Q: How can a nanobody grip a site where greasy and aromatic side chains lie among acids and bases, mostly on β-strands? That is the problem posed by this bacterial BrnT family toxin.

The target sequence is: MYNKLRIVFDPEKDKQNQIKHQGVSLIEAVDFDWCEAVYIKDKRRDYGEHRVIAFGILNNRLFVVVFVDRENERRVISLRKANFREVKRYAQT

The starting nanobody is: QVQLQESGGGLVQPGGSLRLSCAASGSSSRITGMGWYRQPPGKQREWVATIYSGGYINYADSVKGRFAISRDNAKNTVYLQMNDLKPEDTAVYYCNARRGLRQSWGQGTQVTVSS

Here is the predicted structure of the unmutated complex.
Amino acid sequence: MYNKLRIVFDPEKDKQNQIKHQGVSLIEAVDFDWCEAVYIKDKRRDYGEHRVIAFGILNNRLFVVVFVDRENERRVISLRKANFREVKRYAQT
Amino acid sequence: QVQLQESGGGLVQPGGSLRLSCAASGSSSRITGMGWYRQPPGKQREWVATIYSGGYINYADSVKGRFAISRDNAKNTVYLQMNDLKPEDTAVYYCNARRGLRQSWGQGTQVTVSS
Repeated sequence: MYNKLRIVFDPEKDKQNQIKHQGVSLIEAVDFDWCEAVYIKDKRRDYGEHRVIAFGILNNRLFVVVFVDRENERRVISLRKANFREVKRYAQT
Repeated sequence: QVQLQESGGGLVQPGGSLRLSCAASGSSSRITGMGWYRQPPGKQREWVATIYSGGYINYADSVKGRFAISRDNAKNTVYLQMNDLKPEDTAVYYCNARRGLRQSWGQGTQVTVSS
């Protein structure tokens, strides 16, 4: 059986993301290159959620997405442009 | 499209162990994550464990410390070692594979934990 994960997000988180990250809306994650992204562990701390960090291309730039998967949904928590160090580390892999 | 074949299910006594396998085939695209879900009798399918292409592993709280997921990249195969099995682990276990937002499911393998 085959299906596609739906991108979902909390509207309050989306508001916060736009304020914090130069107007970037969480809905833009629908165009993020999930197939070629690098998926890594959030080593900083455990929030009781099973969060994943992905580095991938959106609008020809490297972005960082934090998300949690459910059976049929990908819940996006944050979305931002990668900083200079992240670009050097992940854009070349 | 990815095709998934599970194996390793069966009947086992409480406290016993089983190892499930899931082989992925038929994909020309990168698999970004593989994992296991289960559907207990009369209940909704629930997440068990996921391993992402970068090696990050997540477990559901109910199986943490008892189950171990691993992957053989050369064979595109994921394994679920299930130890200290309990009656509440009885379910059909489904393999899941993700290529970005697209996901594929196996047909399932029955695990029954009963004395």

A: It has to cover nonpolar surface while giving any polar group it buries a partner in place of water. All structures and outcomes here are computed predictions, not measurements. Each candidate mutates the working design, the best nanobody so far, and is compared with it. Numbering runs sequentially along each chain, without an antibody scheme.

Q: What does Y56W do in CDR2?

A: It is predicted to bind worse. Binder Tyr56 rests against target Ile40, Lys41 and Val52 and hydrogen-bonds to the backbone of Arg51. With tryptophan, no reliable binding pose emerges, perhaps because the larger ring fits poorly.

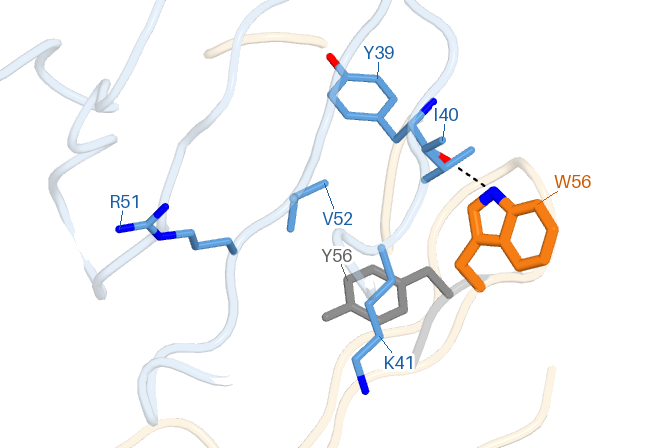
Y56W near target Ile40, Lys41 and Val52, with the old side chain gray, the new one orange and target residues blue. Only one of the repeated predictions is pictured each time, with dashes for its possible hydrogen bonds; the discussion ignores those that don't recur across predictions.

Q: And Y52D, in the same loop?

A: Computed binding goes down sharply. Binder Tyr52 covers target Tyr39 and Val52 and hydrogen-bonds to Asp69. The mutant cannot be placed with confidence; plausibly, aspartate both loses the ring's packing and repels that acid.

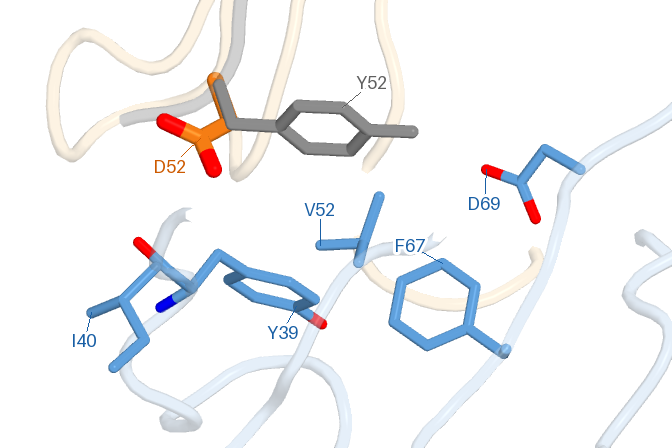
Y52D, overlaid on the earlier pose, near target Tyr39, Val52 and Asp69.

Q: What about R98K in CDR3?

A: It is predicted to stabilize the complex and joins the working design. The arginine forms a salt bridge with target Asp69 but sits near target Arg74. Lysine trades both for contact with target Leu5, while binder Gln103 loses its hydrogen bond to target Asn72. Reduced repulsion and new packing may outweigh the losses.

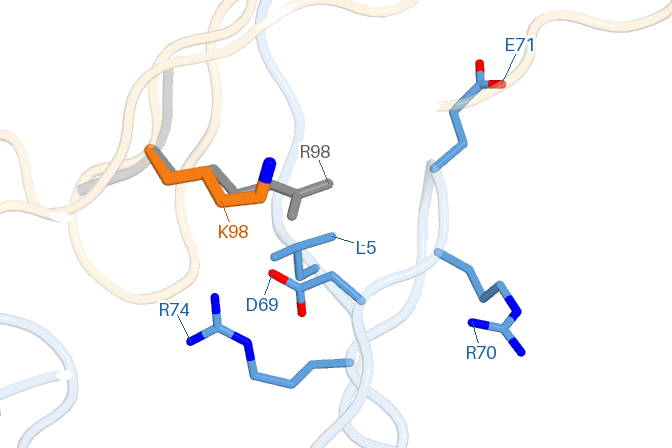
R98K among target Leu5, Asp69 and Arg74.

Q: How do I31F in CDR1 and N58V in CDR2 fare together?

A: The pair comes out ahead in the prediction, and both are kept. Neither residue at binder position 31 touches the target steadily. Valine stays against target His50 but loses asparagine's hydrogen bond to its backbone, and binder Tyr52 picks up target Phe67 and a hydrogen bond to Asp69. Neither mutation can be credited alone.

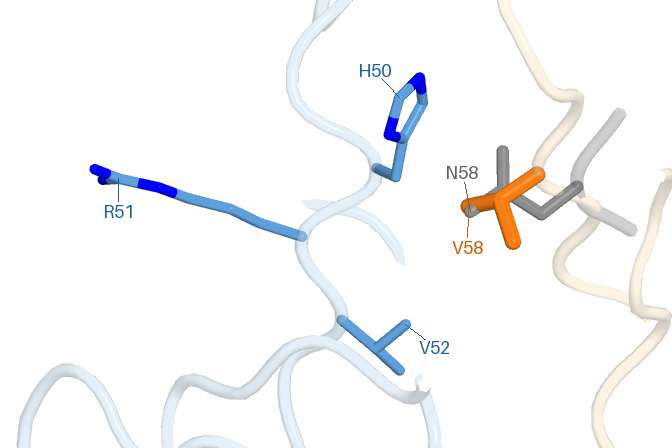
N58V beside target His50, Arg51 and Val52.

Q: What if Q103N shortens a CDR3 amide?

A: It is predicted to diminish binding. Like glutamine, asparagine hydrogen-bonds to target Asn3 and the Glu71 backbone and lies against Leu5, so the contacts do not explain the drop.

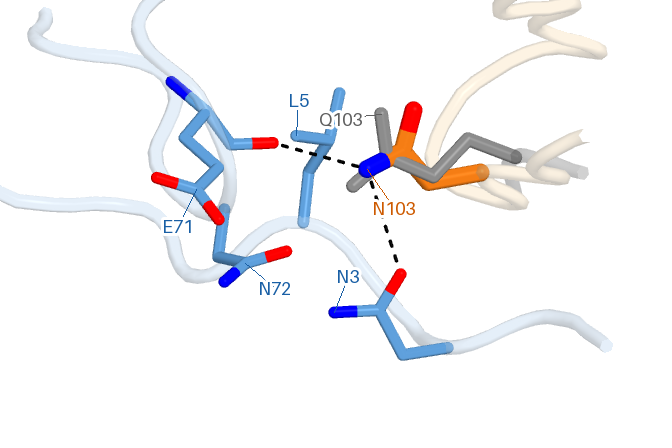
Q103N with target Asn3, Leu5 and Glu71.

Q: And S104T, next door?

A: Computed binding is essentially unchanged, so serine stays. Both side chains lean on target Tyr2, and the added methyl finds no new partner.

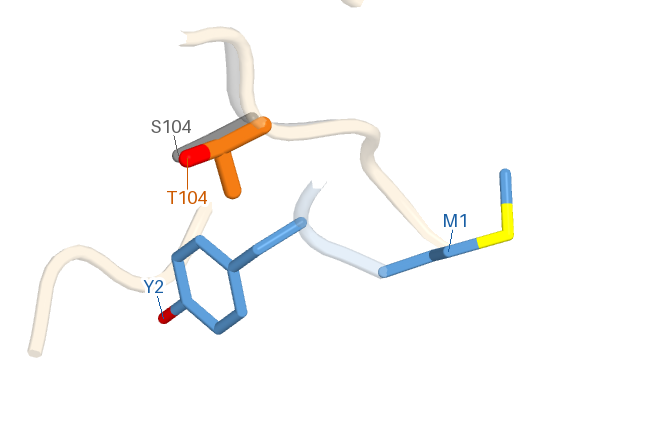
S104T beside target Met1 and Tyr2.

Q: What happens when G54N in CDR2 accompanies Q103N?

A: This candidate is predicted to bind far worse. Where glycine only grazes target Tyr39, asparagine hydrogen-bonds to its backbone, and binder position 103 keeps its partners. However, binder Tyr52 loses target Phe67 and Asp69, which may reflect a shift in CDR2.

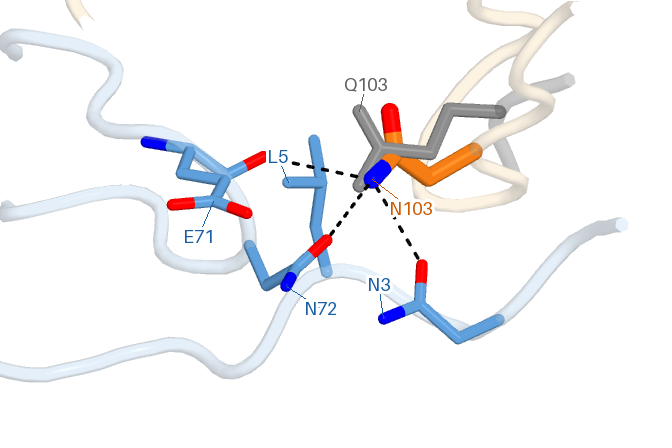
Q103N, from this pair, near target Asn3, Leu5 and Glu71.

Q: How does L101Y do in CDR3?

A: It is predicted to destabilize the complex greatly. Leucine nestles among target Lys4, Leu5, Ile7, Trp34 and Arg74. Tyrosine retains only the Lys4 contact and the backbone hydrogen bond with Leu5, suggesting that it cannot fit this largely nonpolar pocket.

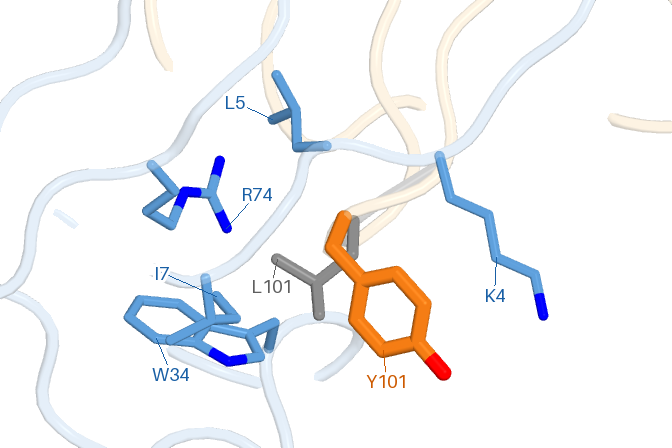
L101Y among target Leu5, Ile7, Trp34 and Arg74.

Q: What about an acid in CDR2, with V58D?

A: Computed binding goes up, and Asp58 enters the working design. Valine simply touches target His50, whereas aspartate also hydrogen-bonds to it, as a carboxylate readily can with an imidazole. That may outweigh the costs: binder Tyr52 loses target Phe67 and Asp69, binder Tyr37 leaves target Glu71, and binder Lys64 nears the like-charged target Lys41.

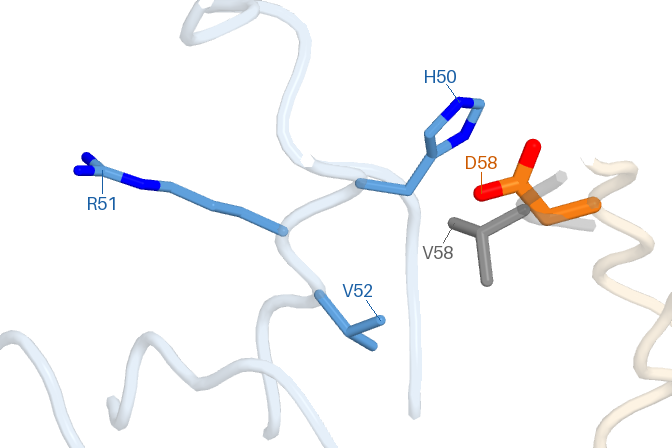
V58D beside target His50, Arg51 and Val52.

Q: What does T32A do in CDR1?

A: It comes out far behind in the prediction. Threonine touches target Cys35 and Tyr39, while alanine keeps only Tyr39, probably leaving a gap.

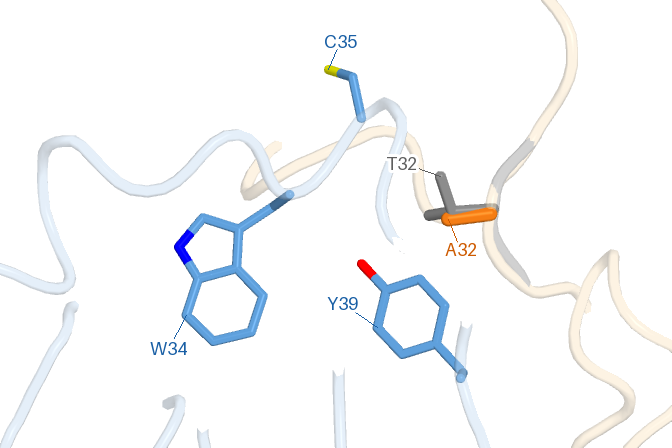
T32A near target Trp34, Cys35 and Tyr39.

Q: And G100I in CDR3?

A: Predicted binding falls steeply, and the pose becomes uncertain. The glycine just brushes target Trp34, Cys35 and Arg74. A branched side chain may crowd them, or restrict a backbone shape that glycine allows.

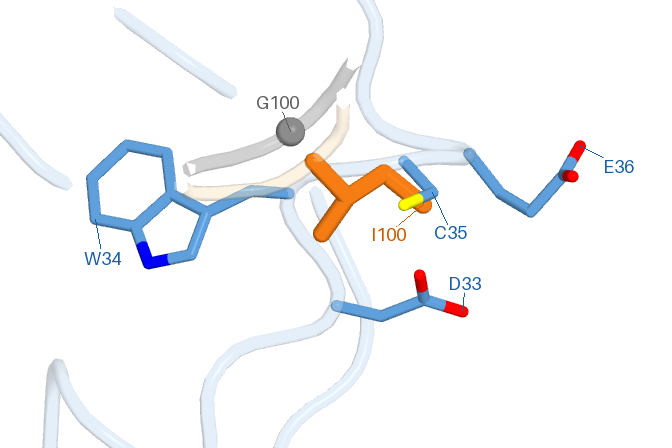
G100I, overlaid on the earlier pose, near target Trp34 and Cys35.

Q: How do G54N and Q103N fare now that the binder has Asp58?

A: Together they are predicted to diminish binding. Binder Asn54 again reaches the backbone of target Tyr39, where glycine has no steady contact. Binder Asn103 gains a hydrogen bond to target Asn72 but holds target Asn3 only through the backbone. New hydrogen bonds do not guarantee a gain.

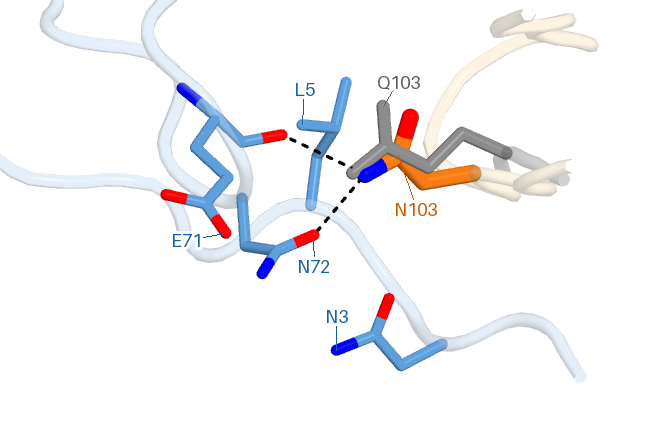
Q103N with target Asn3, Glu71 and Asn72.

Q: What if Y56F removes a hydroxyl?

A: Computed binding holds level, and tyrosine stays. Phenylalanine covers the same target Ile40, Lys41 and Val52, while binder Asp58 gains a salt bridge to that lysine. The ring seems to matter more than its hydroxyl.

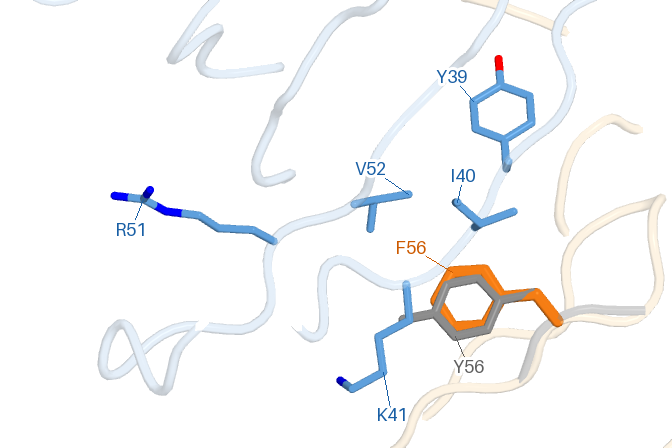
Y56F against target Ile40, Lys41 and Val52.

Q: What about D58E with G100S?

A: The pair is predicted to bind much worse. Glutamate preserves the hydrogen bond to target His50, and serine, like glycine, only skims the target. Yet binder Leu101 loses target Lys4 and Arg74, and binder Arg99 loses its salt bridge to target Glu36. Serine may disturb CDR3, though its effect is not isolated.

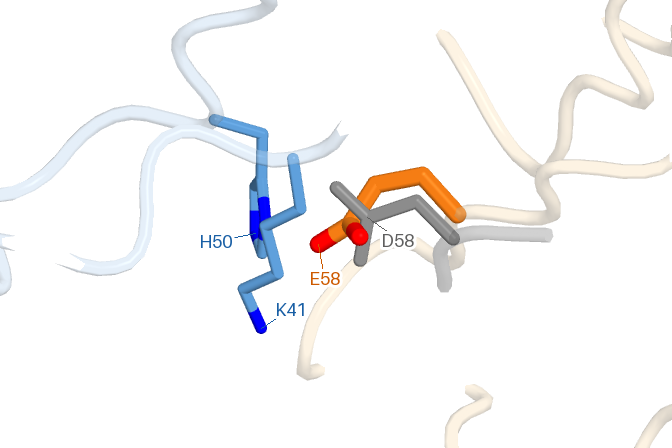
D58E near target Lys41 and His50.

Q: And L101D?

A: It is predicted to destabilize the complex. Aspartate keeps the backbone bond with target Leu5 and touches Lys4 and Trp34, but no longer packs against Leu5, Ile7 or Arg74. A short, charged group probably suits this pocket poorly.

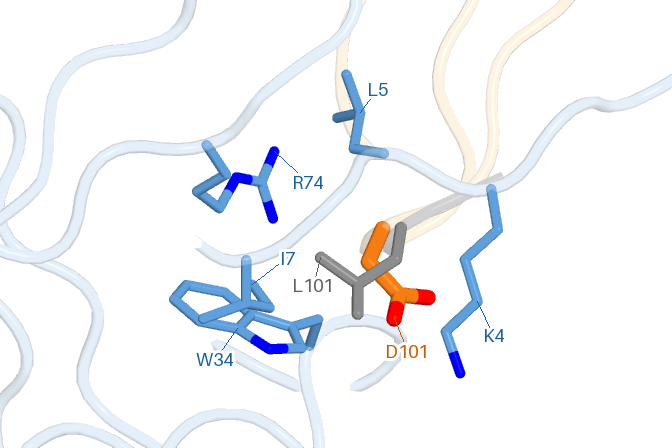
L101D among target Lys4, Leu5, Ile7 and Trp34.

Q: How does D58N do alongside R102F in CDR3?

A: This candidate comes out behind in the prediction. Phenylalanine settles against target Tyr2 and Lys4, which arginine hardly reaches, but asparagine loses the hydrogen bond to target His50. That loss may be responsible, although the two effects cannot be separated.

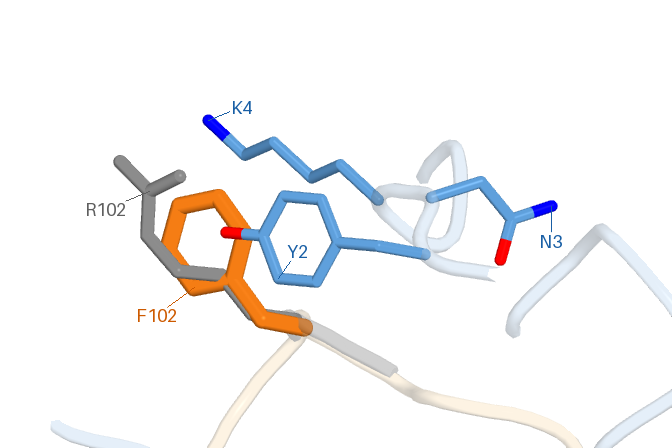
R102F beside target Tyr2, Asn3 and Lys4.

Q: What does a larger side chain do, with T32I?

A: Computed binding goes down a long way. Isoleucine keeps target Tyr39 but loses Cys35, just as alanine does. Binder Tyr56 also leaves target Val52, and binder Asp61 loses its hydrogen bond to target His50. Threonine's size or hydroxyl seems to matter.

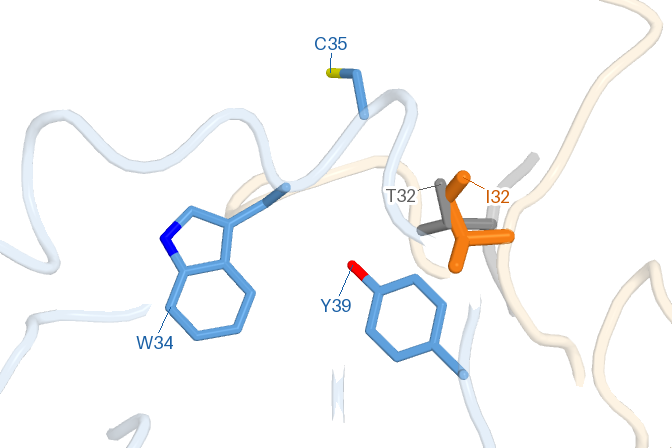
T32I near target Trp34, Cys35 and Tyr39.

Q: And Y52D together with Y56R?

A: They are predicted to diminish binding severely, leaving no dependable pose. Charged groups replace both rings covering target Tyr39, Ile40, Lys41 and Val52. Y52D alone is already very costly in the starting design, so arginine's share is unclear.

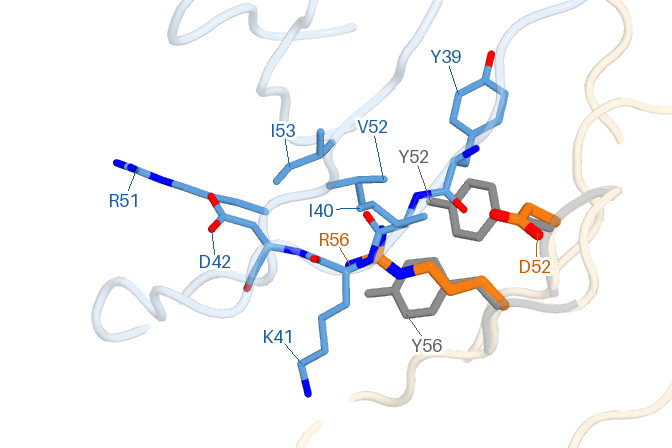
Y52D and Y56R, overlaid on the earlier pose, near target Tyr39, Lys41 and Val52.

Q: What about R102T?

A: It ties in the prediction, so arginine stays. Threonine turns a glancing touch on target Tyr2 into closer packing, with no evident benefit.

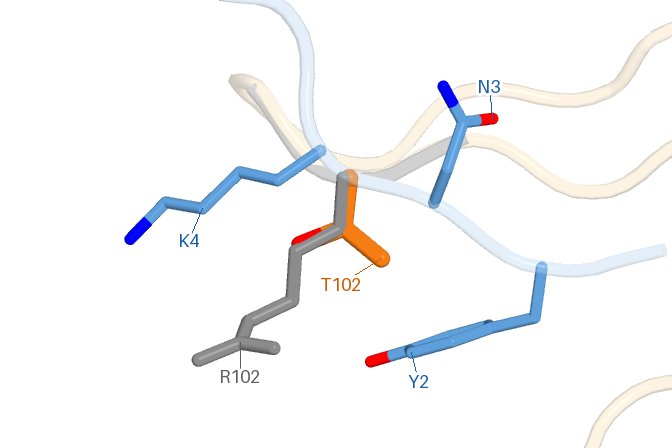
R102T beside target Tyr2, Asn3 and Lys4.

Q: Which design is best overall?

A: The one carrying I31F, N58D and R98K relative to the start. It is predicted to bind far better than the starting nanobody, with a confidently modelled interface.

Its sequence is: QVQLQESGGGLVQPGGSLRLSCAASGSSSRFTGMGWYRQPPGKQREWVATIYSGGYIDYADSVKGRFAISRDNAKNTVYLQMNDLKPEDTAVYYCNAKRGLRQSWGQGTQVTVSS

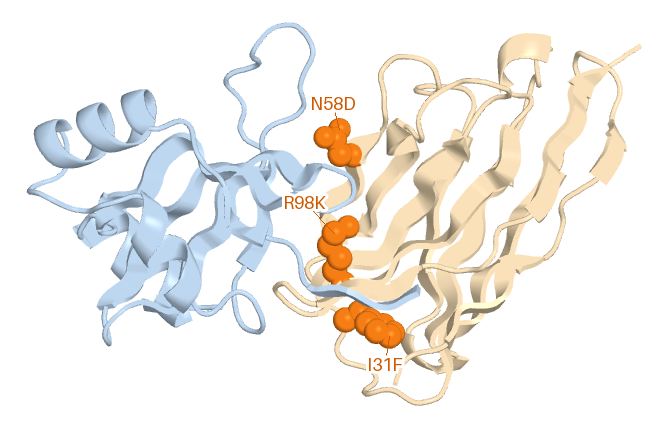
The final complex, with the target pale blue, the binder pale orange and side chains that differ from the start as orange spheres.

Q: What does this target want from a binder?

A: In the binder's CDR3, the predictions favor leucine at 101 for the pocket around target Leu5, Ile7 and Trp34, with glycine before it at 100. They prefer glutamine to asparagine at 103, alongside target Asn3, and lysine to arginine at 98, even at the price of a salt bridge.

In the other loops, they favor threonine at 32 against target Cys35 and Tyr39, tyrosine at 52 and tyrosine or phenylalanine at 56 over the patch around target Val52, and aspartate at 58 to hydrogen-bond with target His50. Binder positions 102 and 104 tolerate threonine without gain.

The predictions argue against bulk at binder position 100, tyrosine or aspartate at 101, aspartate at 52, tryptophan at 56, and alanine or isoleucine at 32.